Side-chain recognition between a nanobody and a DUF861 protein

The target was a bacterial protein containing a DUF861 domain. Its site spanned several strands and adjoining loops, where acidic and basic side chains lay among aromatic ones.

Target sequence: MTNLLPHPAPCTATIDAFRPKATSITGNDQTEASVSLWEDADDSASTGIWECTPGRFTTFRENSTETCFILAGRVTLHSDNGEKHTFAAGDMFTLPMGWRGSWEVHETVRKVYFIAKGNSAA

The binder was a nanobody of 118 residues, starting from this sequence: EVKLVESGGGLVQPGGSLRLSCAASGFTFTNFLMGWYRQTPGKQRDLVADIYSGGNANYGDSVKGRFTISRDNTKNTVYLQMNSLKPEDTAVYYCAAHNVDLNVLEYWGQGTQVTVSS

Predicted starting complex, target first:
Amino acid sequence: MTNLLPHPAPCTATIDAFRPKATSITGNDQTEASVSLWEDADDSASTGIWECTPGRFTTFRENSTETCFILAGRVTLHSDNGEKHTFAAGDMFTLPMGWRGSWEVHETVRKVYFIAKGNSAA
Amino acid sequence: EVKLVESGGGLVQPGGSLRLSCAASGFTFTNFLMGWYRQTPGKQRDLVADIYSGGNANYGDSVKGRFTISRDNTKNTVYLQMNSLKPEDTAVYYCAAHNVDLNVLEYWGQGTQVTVSS
Repeated sequence: MTNLLPHPAPCTATIDAFRPKATSITGNDQTEASVSLWEDADDSASTGIWECTPGRFTTFRENSTETCFILAGRVTLHSDNGEKHTFAAGDMFTLPMGWRGSWEVHETVRKVYFIAKGNSAA
Repeated sequence: EVKLVESGGGLVQPGGSLRLSCAASGFTFTNFLMGWYRQTPGKQRDLVADIYSGGNANYGDSVKGRFTISRDNTKNTVYLQMNSLKPEDTAVYYCAAHNVDLNVLEYWGQGTQVTVSS
């Protein structure tokens, strides 16, 4: 039996257990937290809510694509190829598999994300 | 059951070298960003180095040029070669695994002590 999974009020959902951002290049002061709303049984896809405090961290979408919808805050994405784009509440963007760059968080950012990865274990 | 087991810590004189190893089991190793962190009493854990499954590595500023992270995906093991050790490198060193693609999953080892005594 397959049921619909509602995810009400993502803008105000409680997020706790903030930890230092693993790939932060501005130090321990930058923290992140997330709430998983749904994960595929084989870890091939997930949806959740995430927050990150100001700072800059690196990201490499080595094996996955991520679509982000920004609920709050302000962030600039710096692609390694030199492009940059700034996003705020109401904006949406996709980081395709293979994208490499950094997130420069100006104001604590909250997003809803959807991540899908190529299943290299197949 | 997930396990991260560090080894190779110890006491060394300034200018010396150590090689840390972390053996991983219980998860698909190549899905994880592997890293080394260190912590001194009363302080937060600091990133020392991390490395993606394809070999791309990042380093903390204080260790660039002295430390080298590497991983062997066939042995599910990550290494930290530490050269030119200084007293300020004294800390407990932790192996960590982060599944950055799924945003919620991290694992930590229990740590290994490195002491650089002047």

All structures and binding effects described here were computed, and however reasonable they appear, none was measured. Numbering runs sequentially along each chain and follows no antibody scheme. Every substitution was in the binder, and each mutant was made from and compared with the best design so far, called the reference.

Y52H+D101Y was predicted to diminish binding relative to the starting design. Y52, in CDR2, had rested against target F60 and hydrogen-bonded to its backbone. D101, in CDR3, had formed a salt bridge with target R61 and a hydrogen bond with target S64. The mutant could not be placed reliably on the target, and the effects of the smaller ring and the lost charge could not be separated.

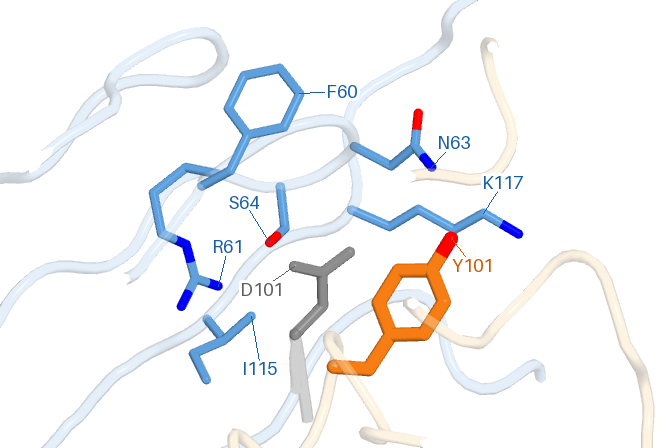
D101Y near target R61 and S64, with the old side chain gray, the new one orange and target residues blue. In every panel, a dashed line is a polar contact in that particular model; some don't hold up in repeat predictions, and the text doesn't count them.

For S53I+D101P, the prediction was diminished binding. S53 had hydrogen-bonded to target E62 through both backbone and side chain. Isoleucine lacks the hydroxyl, while proline cannot pair with target R61 and constrains the loop. No dependable complex emerged to show which mattered more.

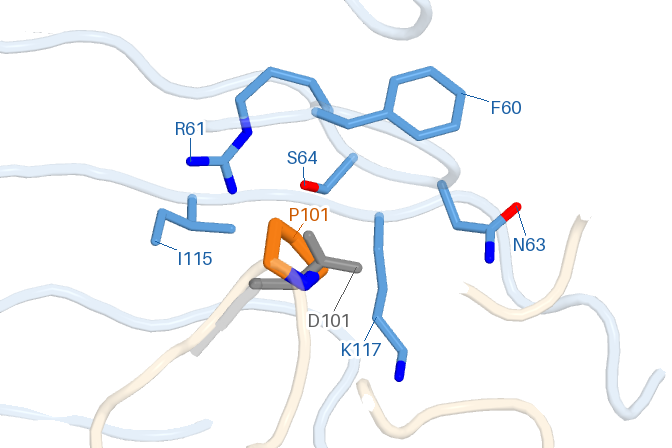
D101P laid onto the reference pose, beside target R61, N63 and S64.

Y52E+V104P was also expected to diminish binding. It put a carboxylate in place of the ring against target F60, and proline in place of the CDR3 valine touching target S34. Either could have disturbed the fit, but the mutant's position remained uncertain.

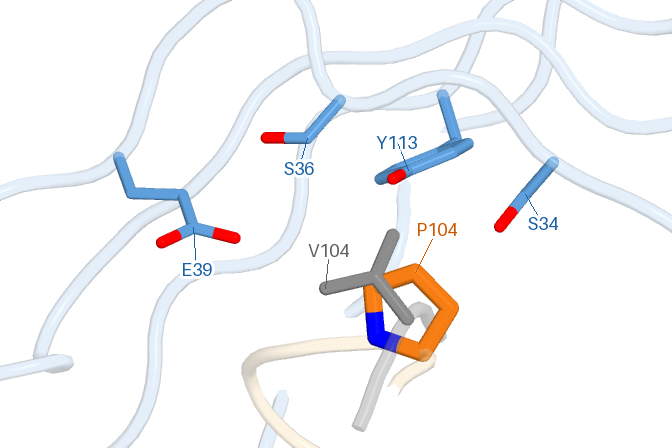
V104P laid onto the reference pose, near target S34 and Y113.

On its own, Y52S diminished predicted binding. Serine retains a hydroxyl but has neither tyrosine's reach nor its broad face for packing against target F60. Although the model gave no trustworthy pose, the result suggested that a hydroxyl alone was insufficient.

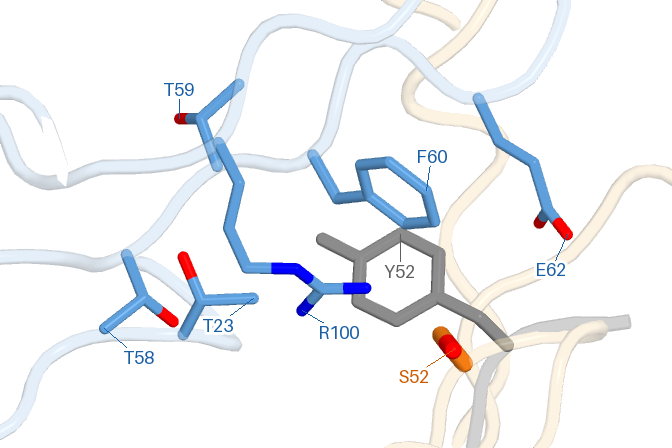
Y52S beside target T59, F60 and E62.

The adjacent substitutions S53Y+G54N were predicted to diminish binding. Both original residues had offered backbone hydrogen bonds to target E62. Larger side chains may have distorted this cradle for the carboxylate, though no reliable structure was available to show it.

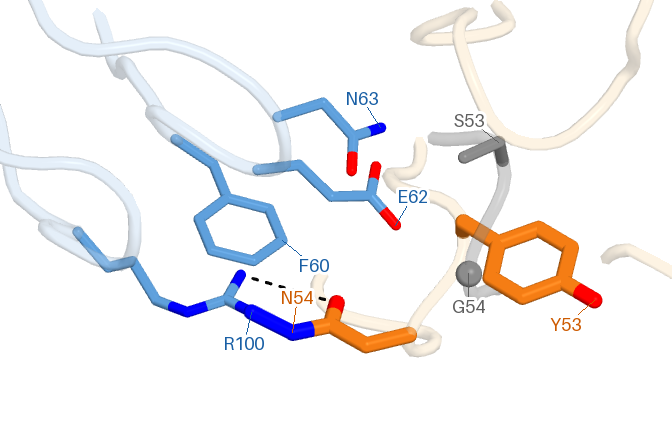
S53Y+G54N near target F60, E62 and N63.

With Y52F+V104I, computed binding diminished. Phenylalanine kept the ring but lacked the hydroxyl for bonding to the backbone of target F60, and isoleucine enlarged the side chain that had met target S34. Even this conservative pair left the pose unresolved, and neither change could be blamed alone.

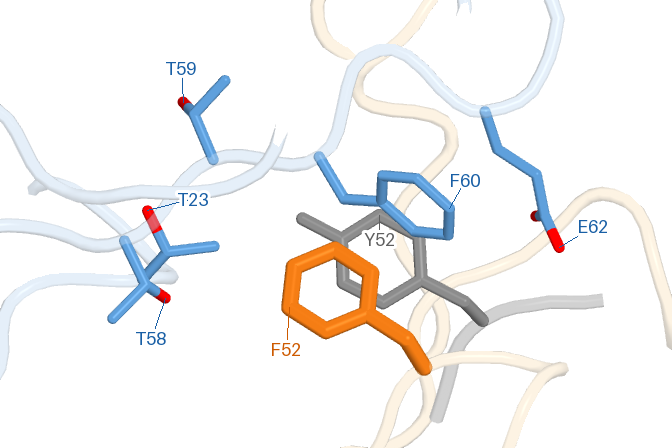
Y52F beside target T59 and F60.

Y52F+G54H likewise diminished modelled binding. It removed the same hydroxyl and added a ring where the glycine backbone had approached target E62. Both changes plausibly unsettled CDR2, but the new contacts could not be assigned.

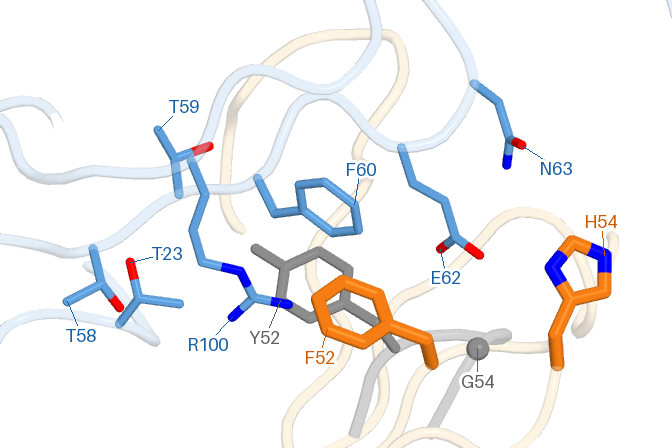
Y52F+G54H near target F60, E62 and N63.

The single substitution D101G was predicted to diminish binding. Glycine removed the carboxylate that had engaged target R61 and S64, and no well-defined complex resulted. Aspartate thus appeared to anchor CDR3, although added loop flexibility may also have contributed. The starting design was still the reference.

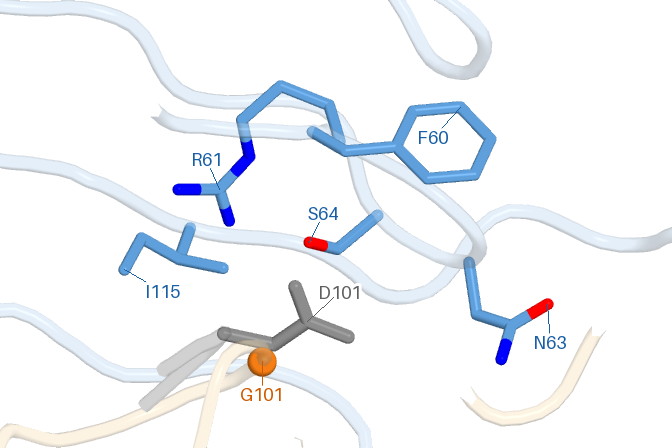
D101G beside target R61, S64 and I115.

L102R was predicted to boost binding and became the reference. Leucine had presented a hydrocarbon surface to the acidic target D43, whereas arginine formed salt bridges with D43 and target E39. Matching this negative patch with a long, positive side chain probably seated the loop better. Hydrogen bonds also appeared from binder N31 to target K117, and from the backbones of binder V100 and D101 to target R61 and S46, respectively.

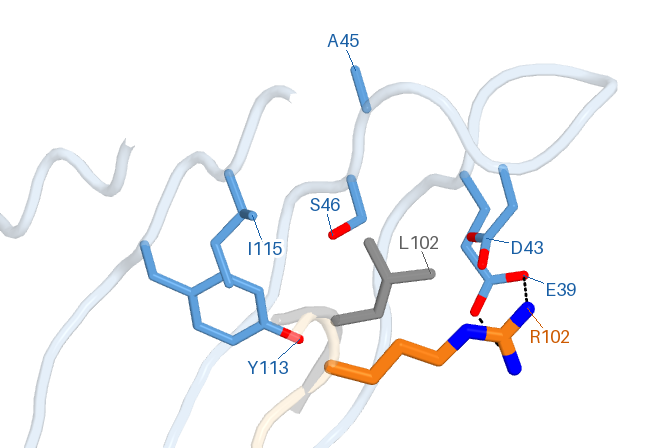
L102R near target E39 and D43.

Against this reference, E106D diminished predicted binding. The CDR3 glutamate had lain along target R19 and formed a salt bridge with it, but aspartate scarcely reached that residue. Since the charge was unchanged, the missing methylene seemed to be the cause.

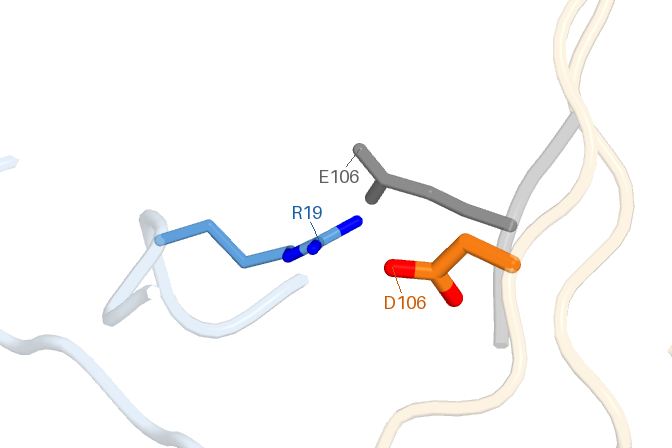
E106D beside target R19.

G54Y was expected to diminish binding severely. The glycine backbone had hydrogen-bonded to target E62, and with tyrosine no credible arrangement was found. Glycine permits close approach and unusual backbone angles, and a need for either would also fit the mutants containing asparagine or histidine here.

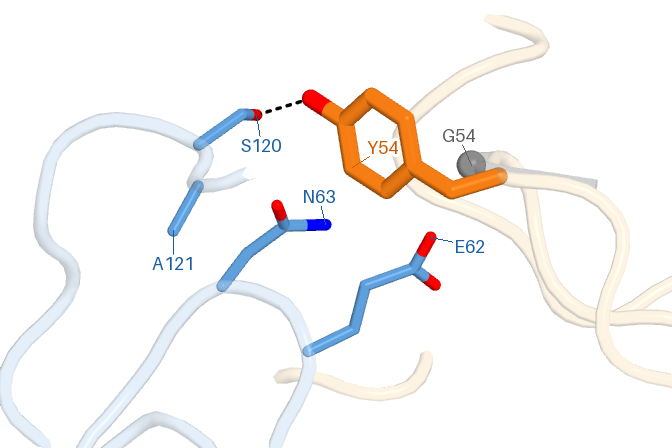
G54Y near target E62 and N63.

Computed binding was greatly diminished by L33H+Y52I. L33, in CDR1, had only grazed target T23, while Y52 had pressed against target F60. Loss of the aromatic ring was a reasonable suspect given Y52S, but the pose was uncertain and histidine could have shared responsibility.

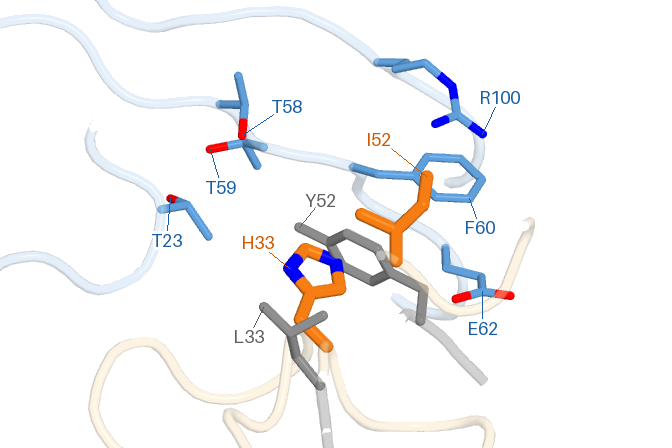
L33H+Y52I near target T23 and F60.

E106F was predicted to diminish binding. Phenylalanine settled against target A22, giving up the salt bridge to target R19. Elsewhere, the backbone of binder N103 gained a hydrogen bond to target S34, while binder Q44 lost one to target N28. Together with E106D, this suggested that the position needed both negative charge and reach.

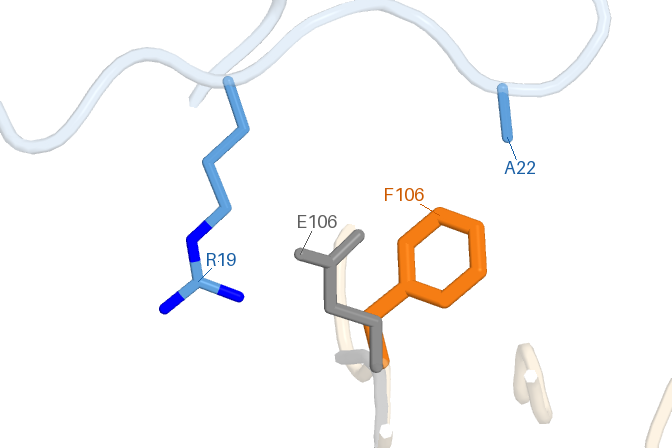
E106F beside target R19 and A22.

V104L left predicted binding essentially unchanged, and valine was retained. Leucine preserved packing against target R19, E32 and A33, lost it at S34, and added a backbone hydrogen bond to R19. Binder N56 gained contact with target R100, while binder D101 lost its backbone bond to target S46. These exchanges apparently cancelled out.

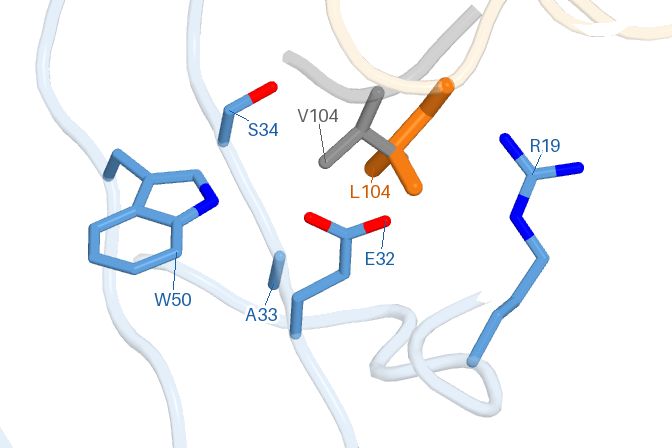
V104L among target R19, E32, A33 and S34.

N56Y+H98L boosted modelled binding, and both substitutions joined L102R in the reference. N56 had merely brushed target F60 and R100, whereas tyrosine lay against both, as suits a ring beside aromatic and guanidinium groups. L98 maintained histidine's contact with target A22 using a less polar surface. Improved packing may have outweighed binder D101's lost contact with target I115 and the approach of binder E106 to the similarly charged target E32. Neither substitution was tested alone.

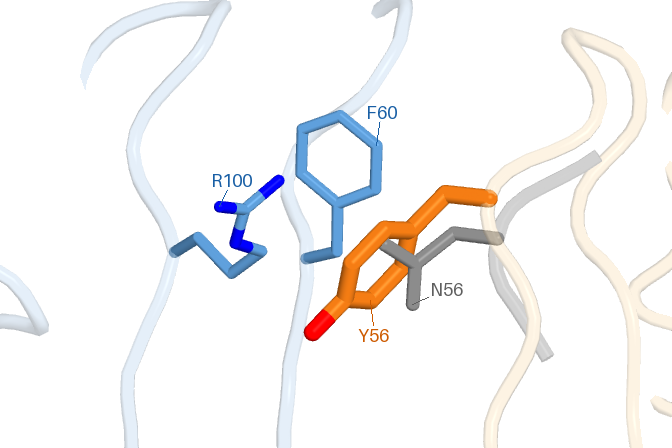
N56Y beside target F60 and R100.

Y52I+V100E was predicted to diminish binding sharply. Y52 had contacted target F60 and E62 and bonded to the F60 backbone, while the backbone of V100 had bonded to target R61. Isoleucine offered neither ring nor hydroxyl, and glutamate placed another negative charge beside binder D101. Without a reliable pose, their separate roles remained unknown.

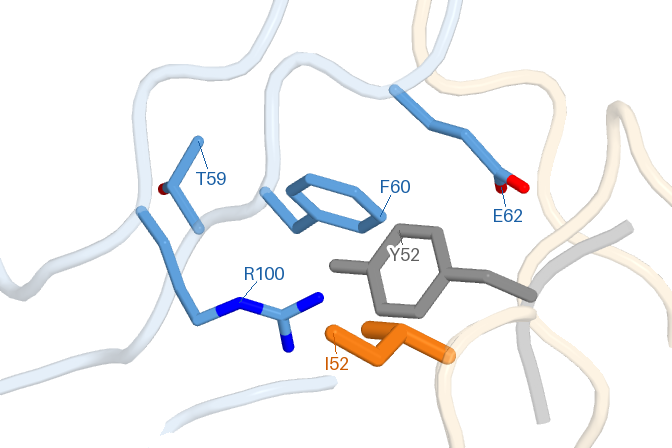
Y52I near target F60, E62 and R100.

For N99H+N103H, the prediction was boosted binding, and the pair was carried forward. H99 hydrogen-bonded to target D43, which asparagine had hardly touched. H103 kept the backbone bond to target S34 and the packing against target W50 and Y113, while adding hydrogen bonds to target E66 and K111. Binder D101 also regained contact with target I115. Histidine's flat ring can both donate and accept hydrogen bonds, which probably suited these surroundings, though the credit belonged to the pair.

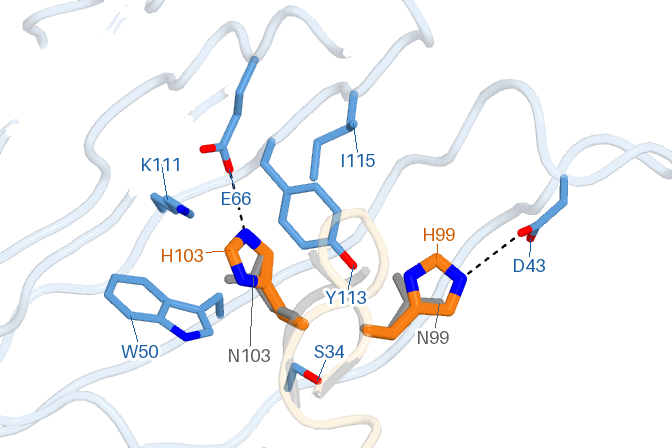
N99H+N103H among target D43, W50, E66, K111 and Y113.

L33H+D101Y greatly diminished predicted binding. Residue 33 remained at the margin of target T23. Y101 packed against target S44, S64, I115 and K117 and hydrogen-bonded to target N63, but the salt bridge to R61 and the hydrogen bond to S64 were gone. Binder N31 also switched from target K117 to the backbone of target D43. In keeping with D101G, new packing seemed a poor replacement for the carboxylate, although an effect of L33H could not be excluded.

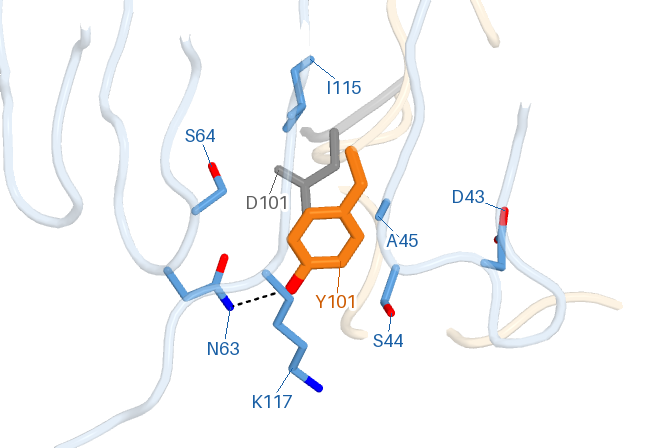
D101Y among target S44, N63, S64, I115 and K117.

H99Q+R102Y was expected to diminish binding substantially. Glutamine made no lasting contact, and the salt bridges to target E39 and D43 vanished. The binder shifted, with Y102 taking up target W50, E66, K111 and Y113, the partners of binder H103 in the reference. Binder Y56 gained a hydrogen bond to target D80, but those that had appeared with L102R were lost. CDR3 had apparently slipped out of register.

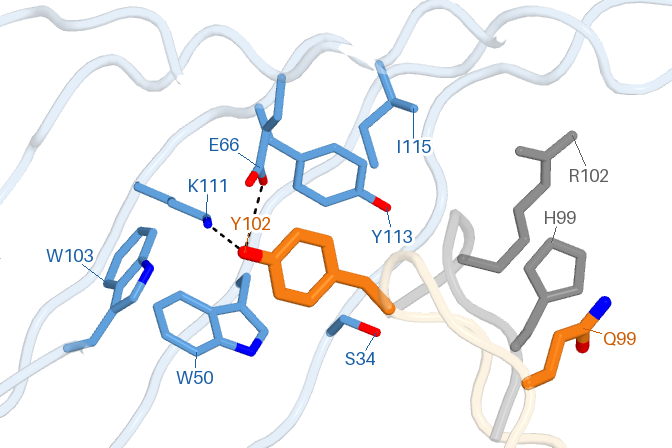
H99Q+R102Y near target W50, E66, K111 and Y113.

The best design overall carried N56Y+H98L+N99H+L102R+N103H. Together these substitutions were predicted to boost binding greatly over the start, and the interface was modelled with confidence.

Final sequence: EVKLVESGGGLVQPGGSLRLSCAASGFTFTNFLMGWYRQTPGKQRDLVADIYSGGYANYGDSVKGRFTISRDNTKNTVYLQMNSLKPEDTAVYYCAALHVDRHVLEYWGQGTQVTVSS

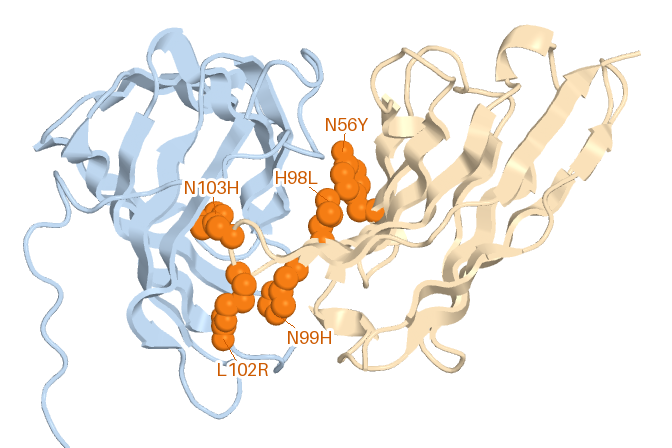
The final complex, with the target pale blue, the binder pale orange and the side chains that differ from the start as orange spheres.

The predictions favored an interface carried by CDR2 and CDR3, supported by framework Y37 and Q44 at target A22, N28 and D29. In CDR2, they preferred tyrosines at 52 and 56 against target F60, with the small S53 and G54 presenting their backbones to target E62. In CDR3, they favored complementary charges: D101 for target R61, R102 for target E39 and D43, and glutamate at 106 beside target R19, although that salt bridge was absent from the final model. Histidines at 99 and 103 supplied hydrogen bonds, while aliphatic residues at 98 and 104 supplied packing. The predictions weighed against replacing Y52, enlarging G54, removing the charge at 101 or 102, and shortening or neutralizing E106. Aromatic rings fared well where they extended existing contacts, and poorly where they displaced a salt bridge.